# Fitting a minibinder to a gene transfer agent family protein

Our target was a gene transfer agent family protein from the Paracoccaceae.

Target sequence: MAHGDIAITLAGRGYALRPTFGAAREIERRTDFALAELCQVHRAGRLKYEEAATIIWAGAEAAGERFNVDDVAEAVFMVRITDPALREAIGLFLLALLWSPETARKKWLEETGAADPTG

The site combined helices and loops, with hydrophobic side chains lying among charged groups and exposed backbone. Against it sat a helical minibinder of 78 residues.

Starting binder sequence: SKKTEEEIAKAISELENLIREAESSKTTSRGLREAIEDAKDYLEEIKKNYDPSQERMILFQLESFQSTLEALMEADSQ

The binder's third helix ran from target Phe21, past Leu97 and Leu98, to Ala36 and Glu37. Its second helix lay against target Trp99 and offered acidic side chains to target Arg43, Lys107, Ser100 and Thr103.

Nothing here was measured: the complexes were predicted, and effects on binding were computed from their interfaces. Each design made substitutions in the best binder up to that point, which I'll call the template.

## The third helix and target Phe21

The first design combined M57L with A71P, and predicted affinity fell sharply. Binder Met57 had rested against target Phe21, Ala24 and Leu97, while Ala71, further along the third helix, only grazed target Glu37. The variant could not be placed reliably on the target. Proline lacks the backbone NH that a helix uses for hydrogen bonding, which made it a natural suspect, but the branched leucine may also have fitted poorly.

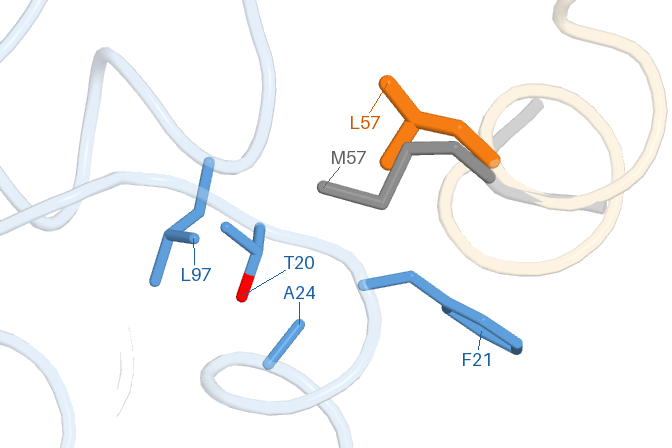
M57L, overlaid on the template's pose, near target Thr20, Phe21, Ala24 and Leu97, with the old side chain in gray, the new one in orange and target residues in blue. Dashes in these pictures mark polar contacts in a single prediction; the discussion ignores those that don't recur across predictions.

With R56E and F60I together, predicted affinity held about level, and the template stayed. Binder Glu56 leaned on target Phe21 as the arginine had. Ile60, a turn along the helix, kept the phenylalanine's contacts with target Phe21, Ala24, Arg25 and Glu28 but no longer reached Leu35. Nearby, binder Met57 picked up target Thr20, and binder Ser64 lost its hydrogen bond to target Glu28. An aromatic ring at position 60 seemed dispensable, at least in this pairing.

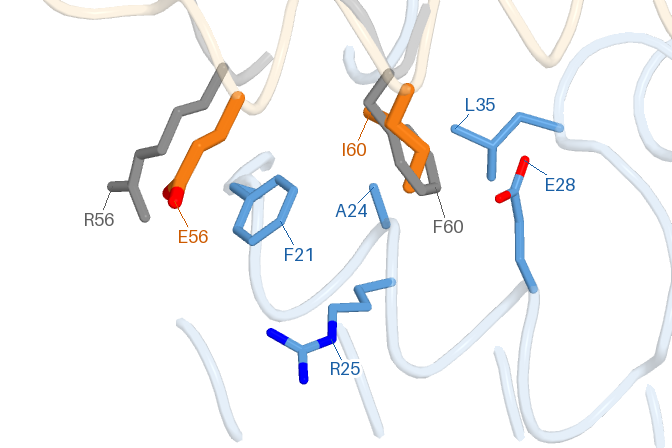
F60I and R56E beside target Phe21, Ala24, Arg25, Glu28 and Leu35.

## Around target Arg43 and Trp99

Next came D38V with R56P, and a steep fall in predicted affinity. Binder Asp38, on the second helix, had formed salt bridges with target Arg43 and Lys107 while lying against Trp99. Valine could offer those partners no charge, and the residue facing target Phe21 had become a helix-breaking proline. Either might explain why no convincing complex emerged.

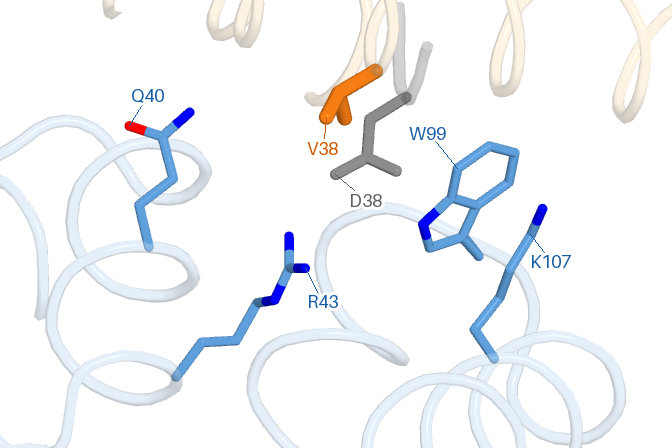
D38V among target Gln40, Arg43, Trp99 and Lys107.

Predicted affinity also fell far when the same positions took D38L and R56F. Again the binding arrangement was uncertain, this time with no proline to blame. The shared loss of the binder's carboxylate near target Arg43 and Lys107 pointed toward Asp38, although neither design separated its effect from that of position 56.

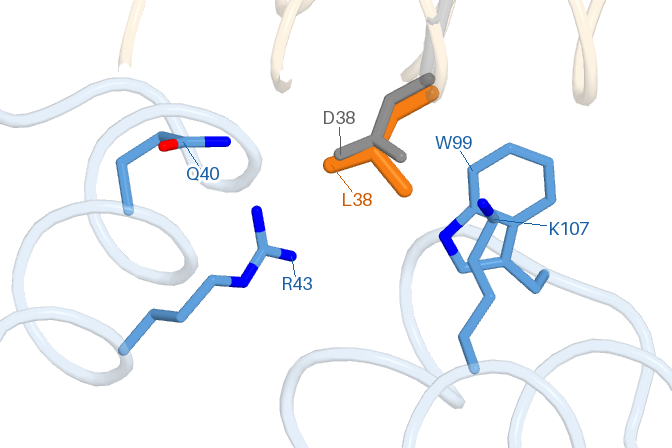
D38L, superimposed on the template's pose, with target Gln40, Arg43, Trp99 and Lys107.

The pair E34N and F65L brought a large fall in predicted affinity. In the template, binder Glu34 had made a salt bridge with target Arg43, and binder Phe65 had nestled among target Ala36, Leu98 and Trp99. Asparagine removed the charge, and leucine offered less surface to that hydrophobic patch. With no trustworthy structure for the variant, I couldn't divide the cost between them.

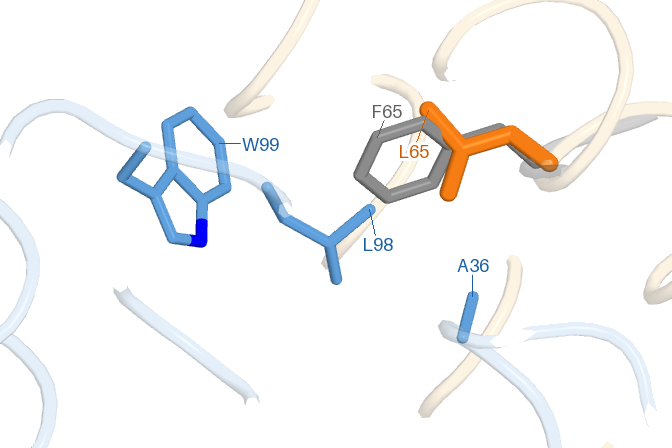
F65L facing target Ala36, Leu98 and Trp99.

## The target backbone beside the third helix

S64A was made alone, and predicted affinity fell heavily. Binder Ser64 had hydrogen-bonded to target Glu28 and to the backbone of Leu35 and Ala36. Alanine is simply serine without its hydroxyl, yet that difference left the binder with no dependable placement. Backbone groups covered by an interface need partners to replace the water they lose, and the hydroxyl probably served that purpose.

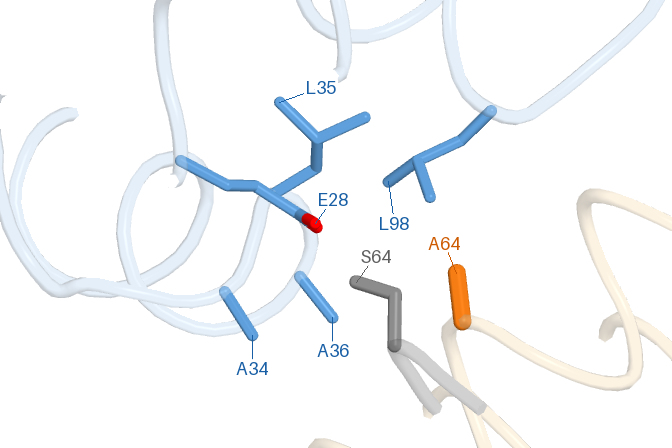
S64A near target Glu28, Ala34, Leu35, Ala36 and Leu98.

When E34R was paired with Q61N, predicted affinity fell a long way. Binder Asn61 preserved the glutamine's hydrogen bond to the backbone of target Leu97 and its contact with Leu98, though binder Met57 slipped off Leu97. At binder position 34, the salt bridge with target Arg43 gave way to arginine pressed against arginine. Repulsion between like charges was the more obvious explanation, but the shorter side chain at 61 could have contributed.

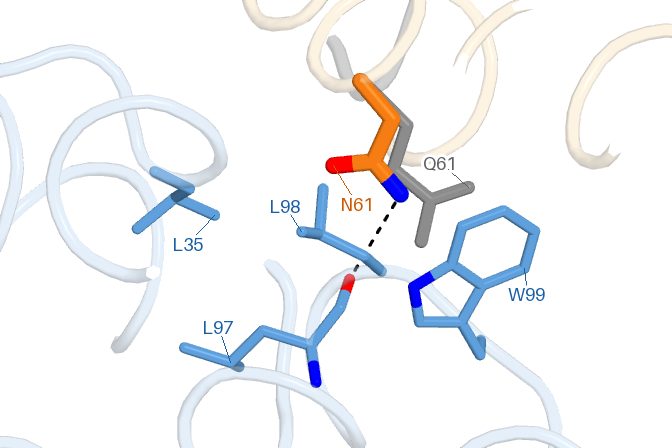
Q61N alongside target Leu35, Leu97, Leu98 and Trp99.

## Target Phe21 and the Ser100 loop

With R56E on its own, predicted affinity rose, and this design became the template. Both the old and new side chains touched target Phe21, and binder Met57 lost contact with target Leu97, so the contacts did not explain the gain. A negative charge may have suited the neighborhood of target Arg25, though no salt bridge appeared. Looking back, the result suggested that F60I had canceled this benefit in the earlier pairing.

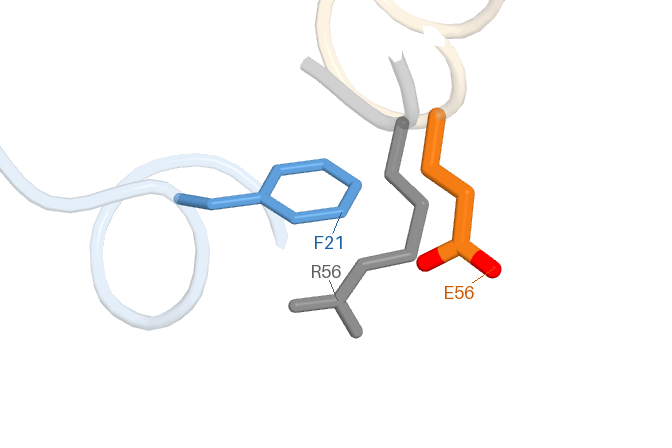
R56E next to target Phe21.

Adding E45D and F60L made predicted affinity rise again, and both were carried forward. Binder Glu45 had hydrogen-bonded to target Ser100 and Thr103. The shorter aspartate kept those bonds, also engaged the Ser100 backbone, and settled against target Trp99, Ser100 and Thr103. Binder Leu60 retained the phenylalanine's partners except target Leu35.

The changes spread along the second helix, where binder Gly31 gained a backbone hydrogen bond to target Gln40, binder Tyr42 reached target Leu98, and binder Asn49 bonded to target Ser100. Meanwhile, binder Asp41 left target Trp99, and binder Ser64 gave up its bond to target Glu28. A closer fit along the loop was a plausible reason for the rise, but neither substitution could claim it alone.

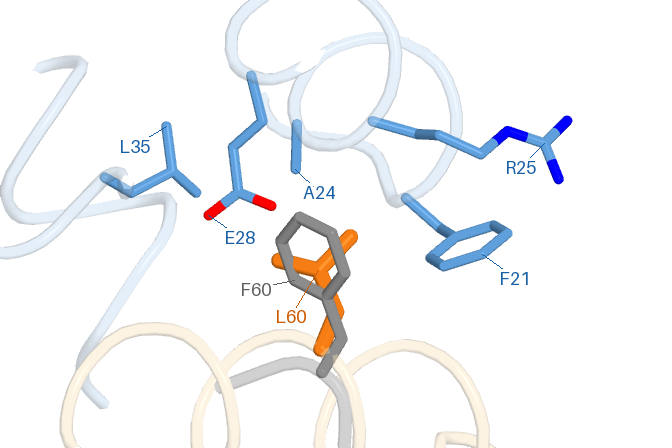
F60L with target Phe21, Ala24, Arg25, Glu28 and Leu35.

## The second helix near target Gln40 and Arg43

The single substitution D38E made predicted affinity fall. Binder Glu38 kept the salt bridge to target Arg43 but lost the one to Lys107, along with its contact with Trp99. Although binder Asp41 returned to that tryptophan, binder Tyr42 left target Leu98, and target Ser100 lost its packing with binder Asp45 and its bond to binder Asn49. Notice that the charge had not changed. An extra methylene was apparently enough to disturb the fit further along the helix.

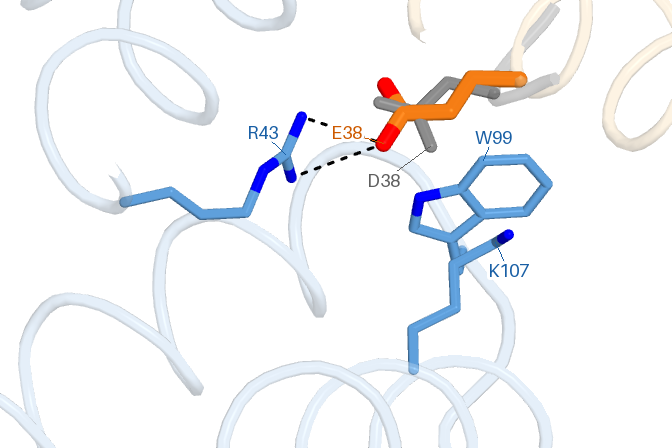
D38E beside target Arg43, Trp99 and Lys107.

G31L left predicted affinity essentially unchanged and was not kept. Binder position 31 bonded to target Gln40 through its backbone, which leucine could do as well as glycine. Binder Glu34 added a hydrogen bond to target Gln40 and a contact with Arg43, without evident benefit.

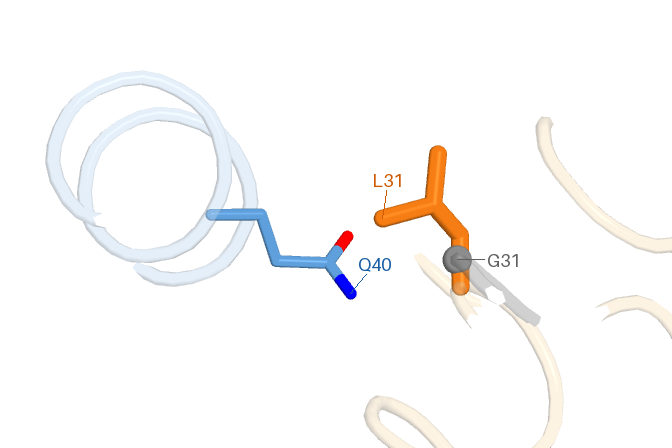
G31L near target Gln40.

Nor did predicted affinity move much with A35S, so the template stood. Binder Ser35, like the alanine, merely brushed target Gln40. That glutamine traded a bond with binder Gly31 for one with binder Asp38. Elsewhere, binder Leu60 reached target Leu35, while binder Asn49 let go of target Ser100. The gains and losses may simply have balanced.

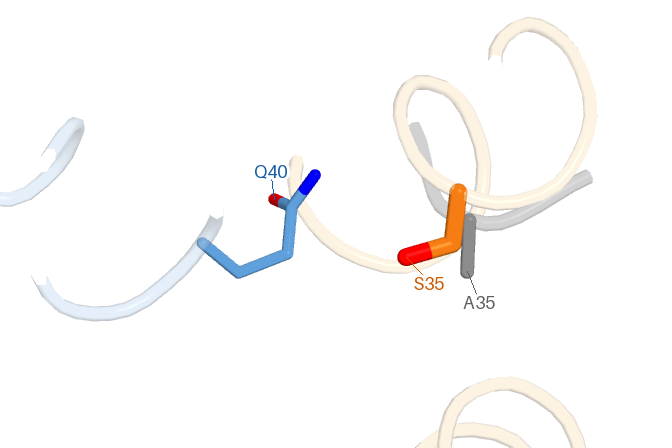
A35S opposite target Gln40.

## The Trp99 loop and the neighboring target helices

For A35T with D45H, predicted affinity fell steeply. Binder Thr35 made a hydrogen bond to target Gln40, which alanine had hardly touched. Binder His45, however, only skimmed target Trp99 and Ser100, and the aspartate's bonds to Ser100 and Thr103 were gone. Binder Gly31, Asp38 and Tyr42 also lost contacts, while Asp41 and Leu60 gained some. I would suspect the broken network at position 45, though the histidine was never tested alone.

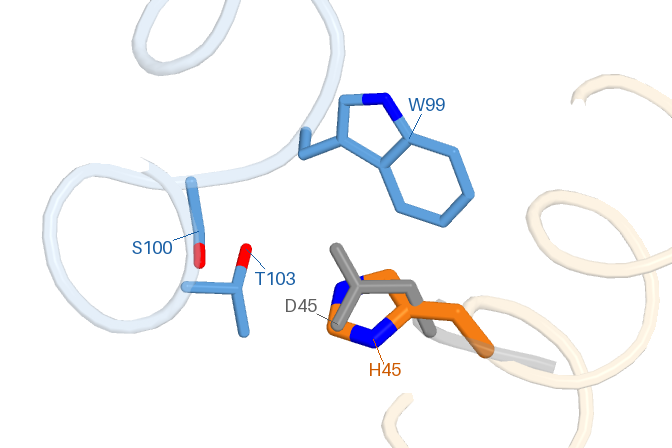
D45H with target Trp99, Ser100 and Thr103.

A large fall in predicted affinity also followed D38E with D45I, and the binder found no reliable position. Isoleucine had no polar side-chain atoms to offer target Ser100 and Thr103. Since D38E had already been costly alone, though less so, the isoleucine probably added to the damage.

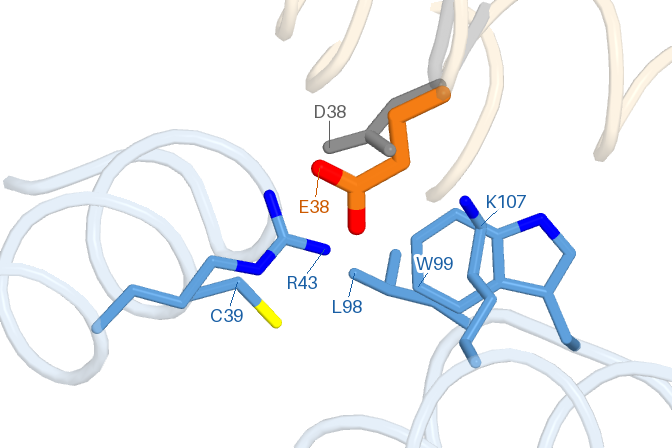
D38E, laid over the template's pose, among target Cys39, Arg43, Leu98, Trp99 and Lys107.

On the third helix, L60F and S64T together made predicted affinity fall sharply. Binder Phe60 touched the same target residues as the leucine. Binder Thr64 kept the serine's bonds to the backbone of target Leu35 and Ala36, pressed against Leu35, and even bonded to Glu28. Yet binder Met57 lost target Thr20 and Ala24, and binder Tyr42 lost target Leu98. The added bulk at either position, or both, may have pushed other parts of the interface apart.

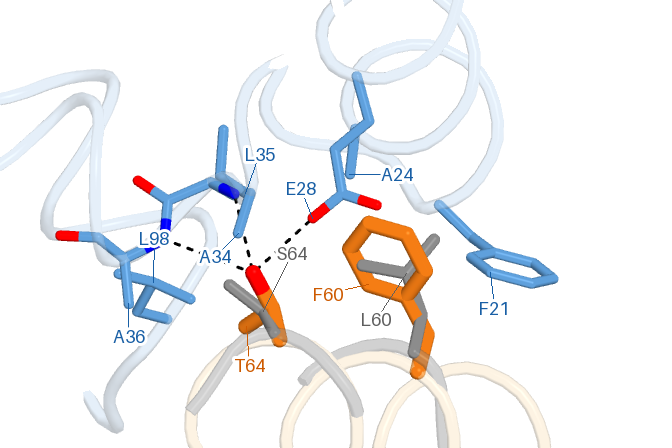
L60F and S64T near target Phe21, Ala24, Glu28, Ala34, Leu35, Ala36 and Leu98.

E16K and Y42K came together, and predicted affinity rose, giving a new template. Binder position 16, on the first helix, had no consistent contact with the target before or after. Binder Tyr42 had lain against target Leu98 and Trp99, whereas Lys42 stayed on Trp99 and hydrogen-bonded to the Leu98 backbone. Binder Asp41 also regained the tryptophan, while binder Met57 lost target Ala24.

Lysine can lay its hydrocarbon stem along a ring and still donate a hydrogen bond from its tip. That made Y42K the likelier contributor, although an effect of E16K on overall charge or helix stability remained possible.

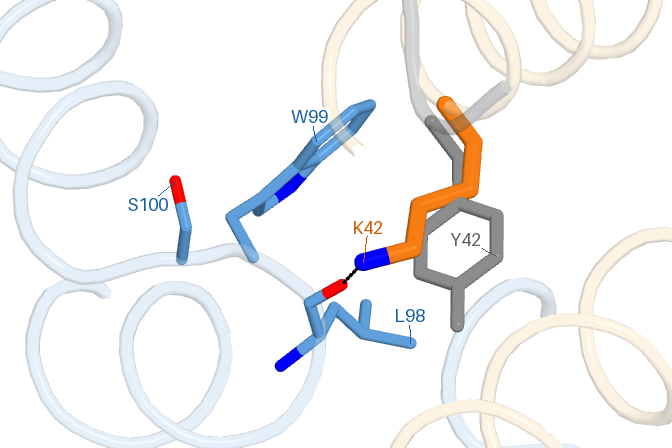
Y42K alongside target Leu98, Trp99 and Ser100.

With D38Y and K42R, predicted affinity fell far below the template's, and no credible complex was obtained. Tyrosine put a large neutral ring where binder Asp38 had paired with target Arg43 beside Trp99. Arginine kept the charge of binder Lys42, but its broader tip may have suited the target's Leu98 backbone less well. The separate effects remained unknown.

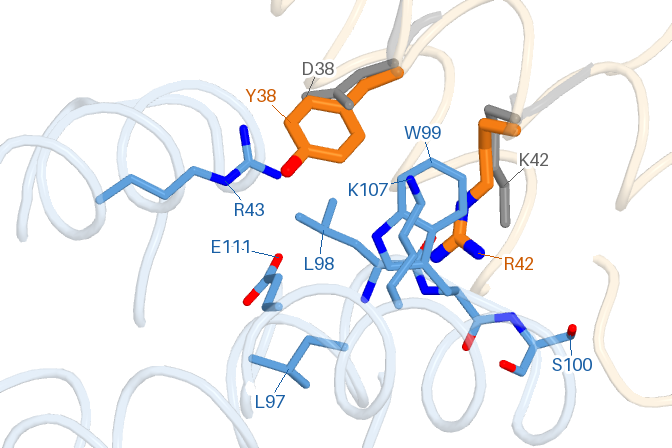
D38Y and K42R, overlaid on the template's pose, with target Arg43, Leu97, Leu98, Trp99, Ser100, Lys107 and Glu111.

## The whole interface

The best design overall carried E16K, Y42K, E45D, R56E and F60L. Its interface was modelled with confidence, and its predicted affinity had risen far above that of the starting binder.

Final binder sequence: SKKTEEEIAKAISELKNLIREAESSKTTSRGLREAIEDAKDKLEDIKKNYDPSQEEMILLQLESFQSTLEALMEADSQ

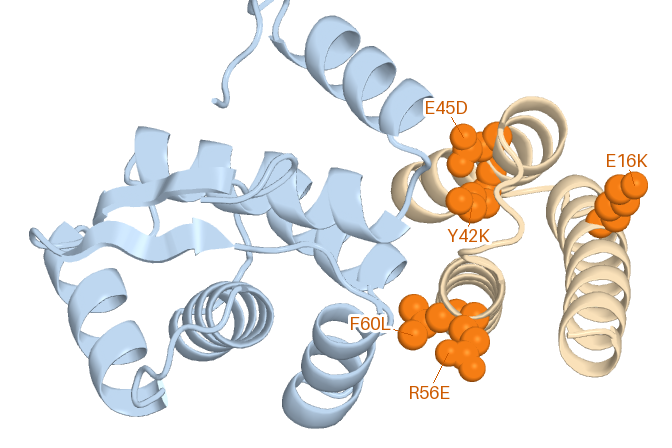
The final complex, with the target in pale blue, the binder in pale orange and side chains that differ from the start as orange spheres.

So what did this target want from a binder? On the second helix, the predictions favored short acidic side chains: Asp38 beside target Arg43 and Trp99, and Asp45 bonded to target Ser100 and Thr103. Between them, binder Asp41 paired with target Lys107, and binder Lys42 reached along the tryptophan to the target backbone. Binder positions 31 and 35 tolerated leucine and serine respectively, without gain.

On the third helix, the favored design had Glu56 rather than arginine, hydrophobic Met57 and Leu60 against target Phe21, and Phe65 against target Leu98 and Trp99. Binder Gln61, Ser64 and Thr68 supplied hydrogen bonds to the target backbone, with the clearest evidence supporting a small hydroxyl-bearing side chain at 64.

The predictions argued directly against removing that hydroxyl or lengthening Asp38. Less certainly, because these substitutions came in pairs, they disfavored prolines in the third helix, uncharged residues at 38, histidine or isoleucine at 45, added bulk at 60 and 64 together, and a positive charge facing target Arg43.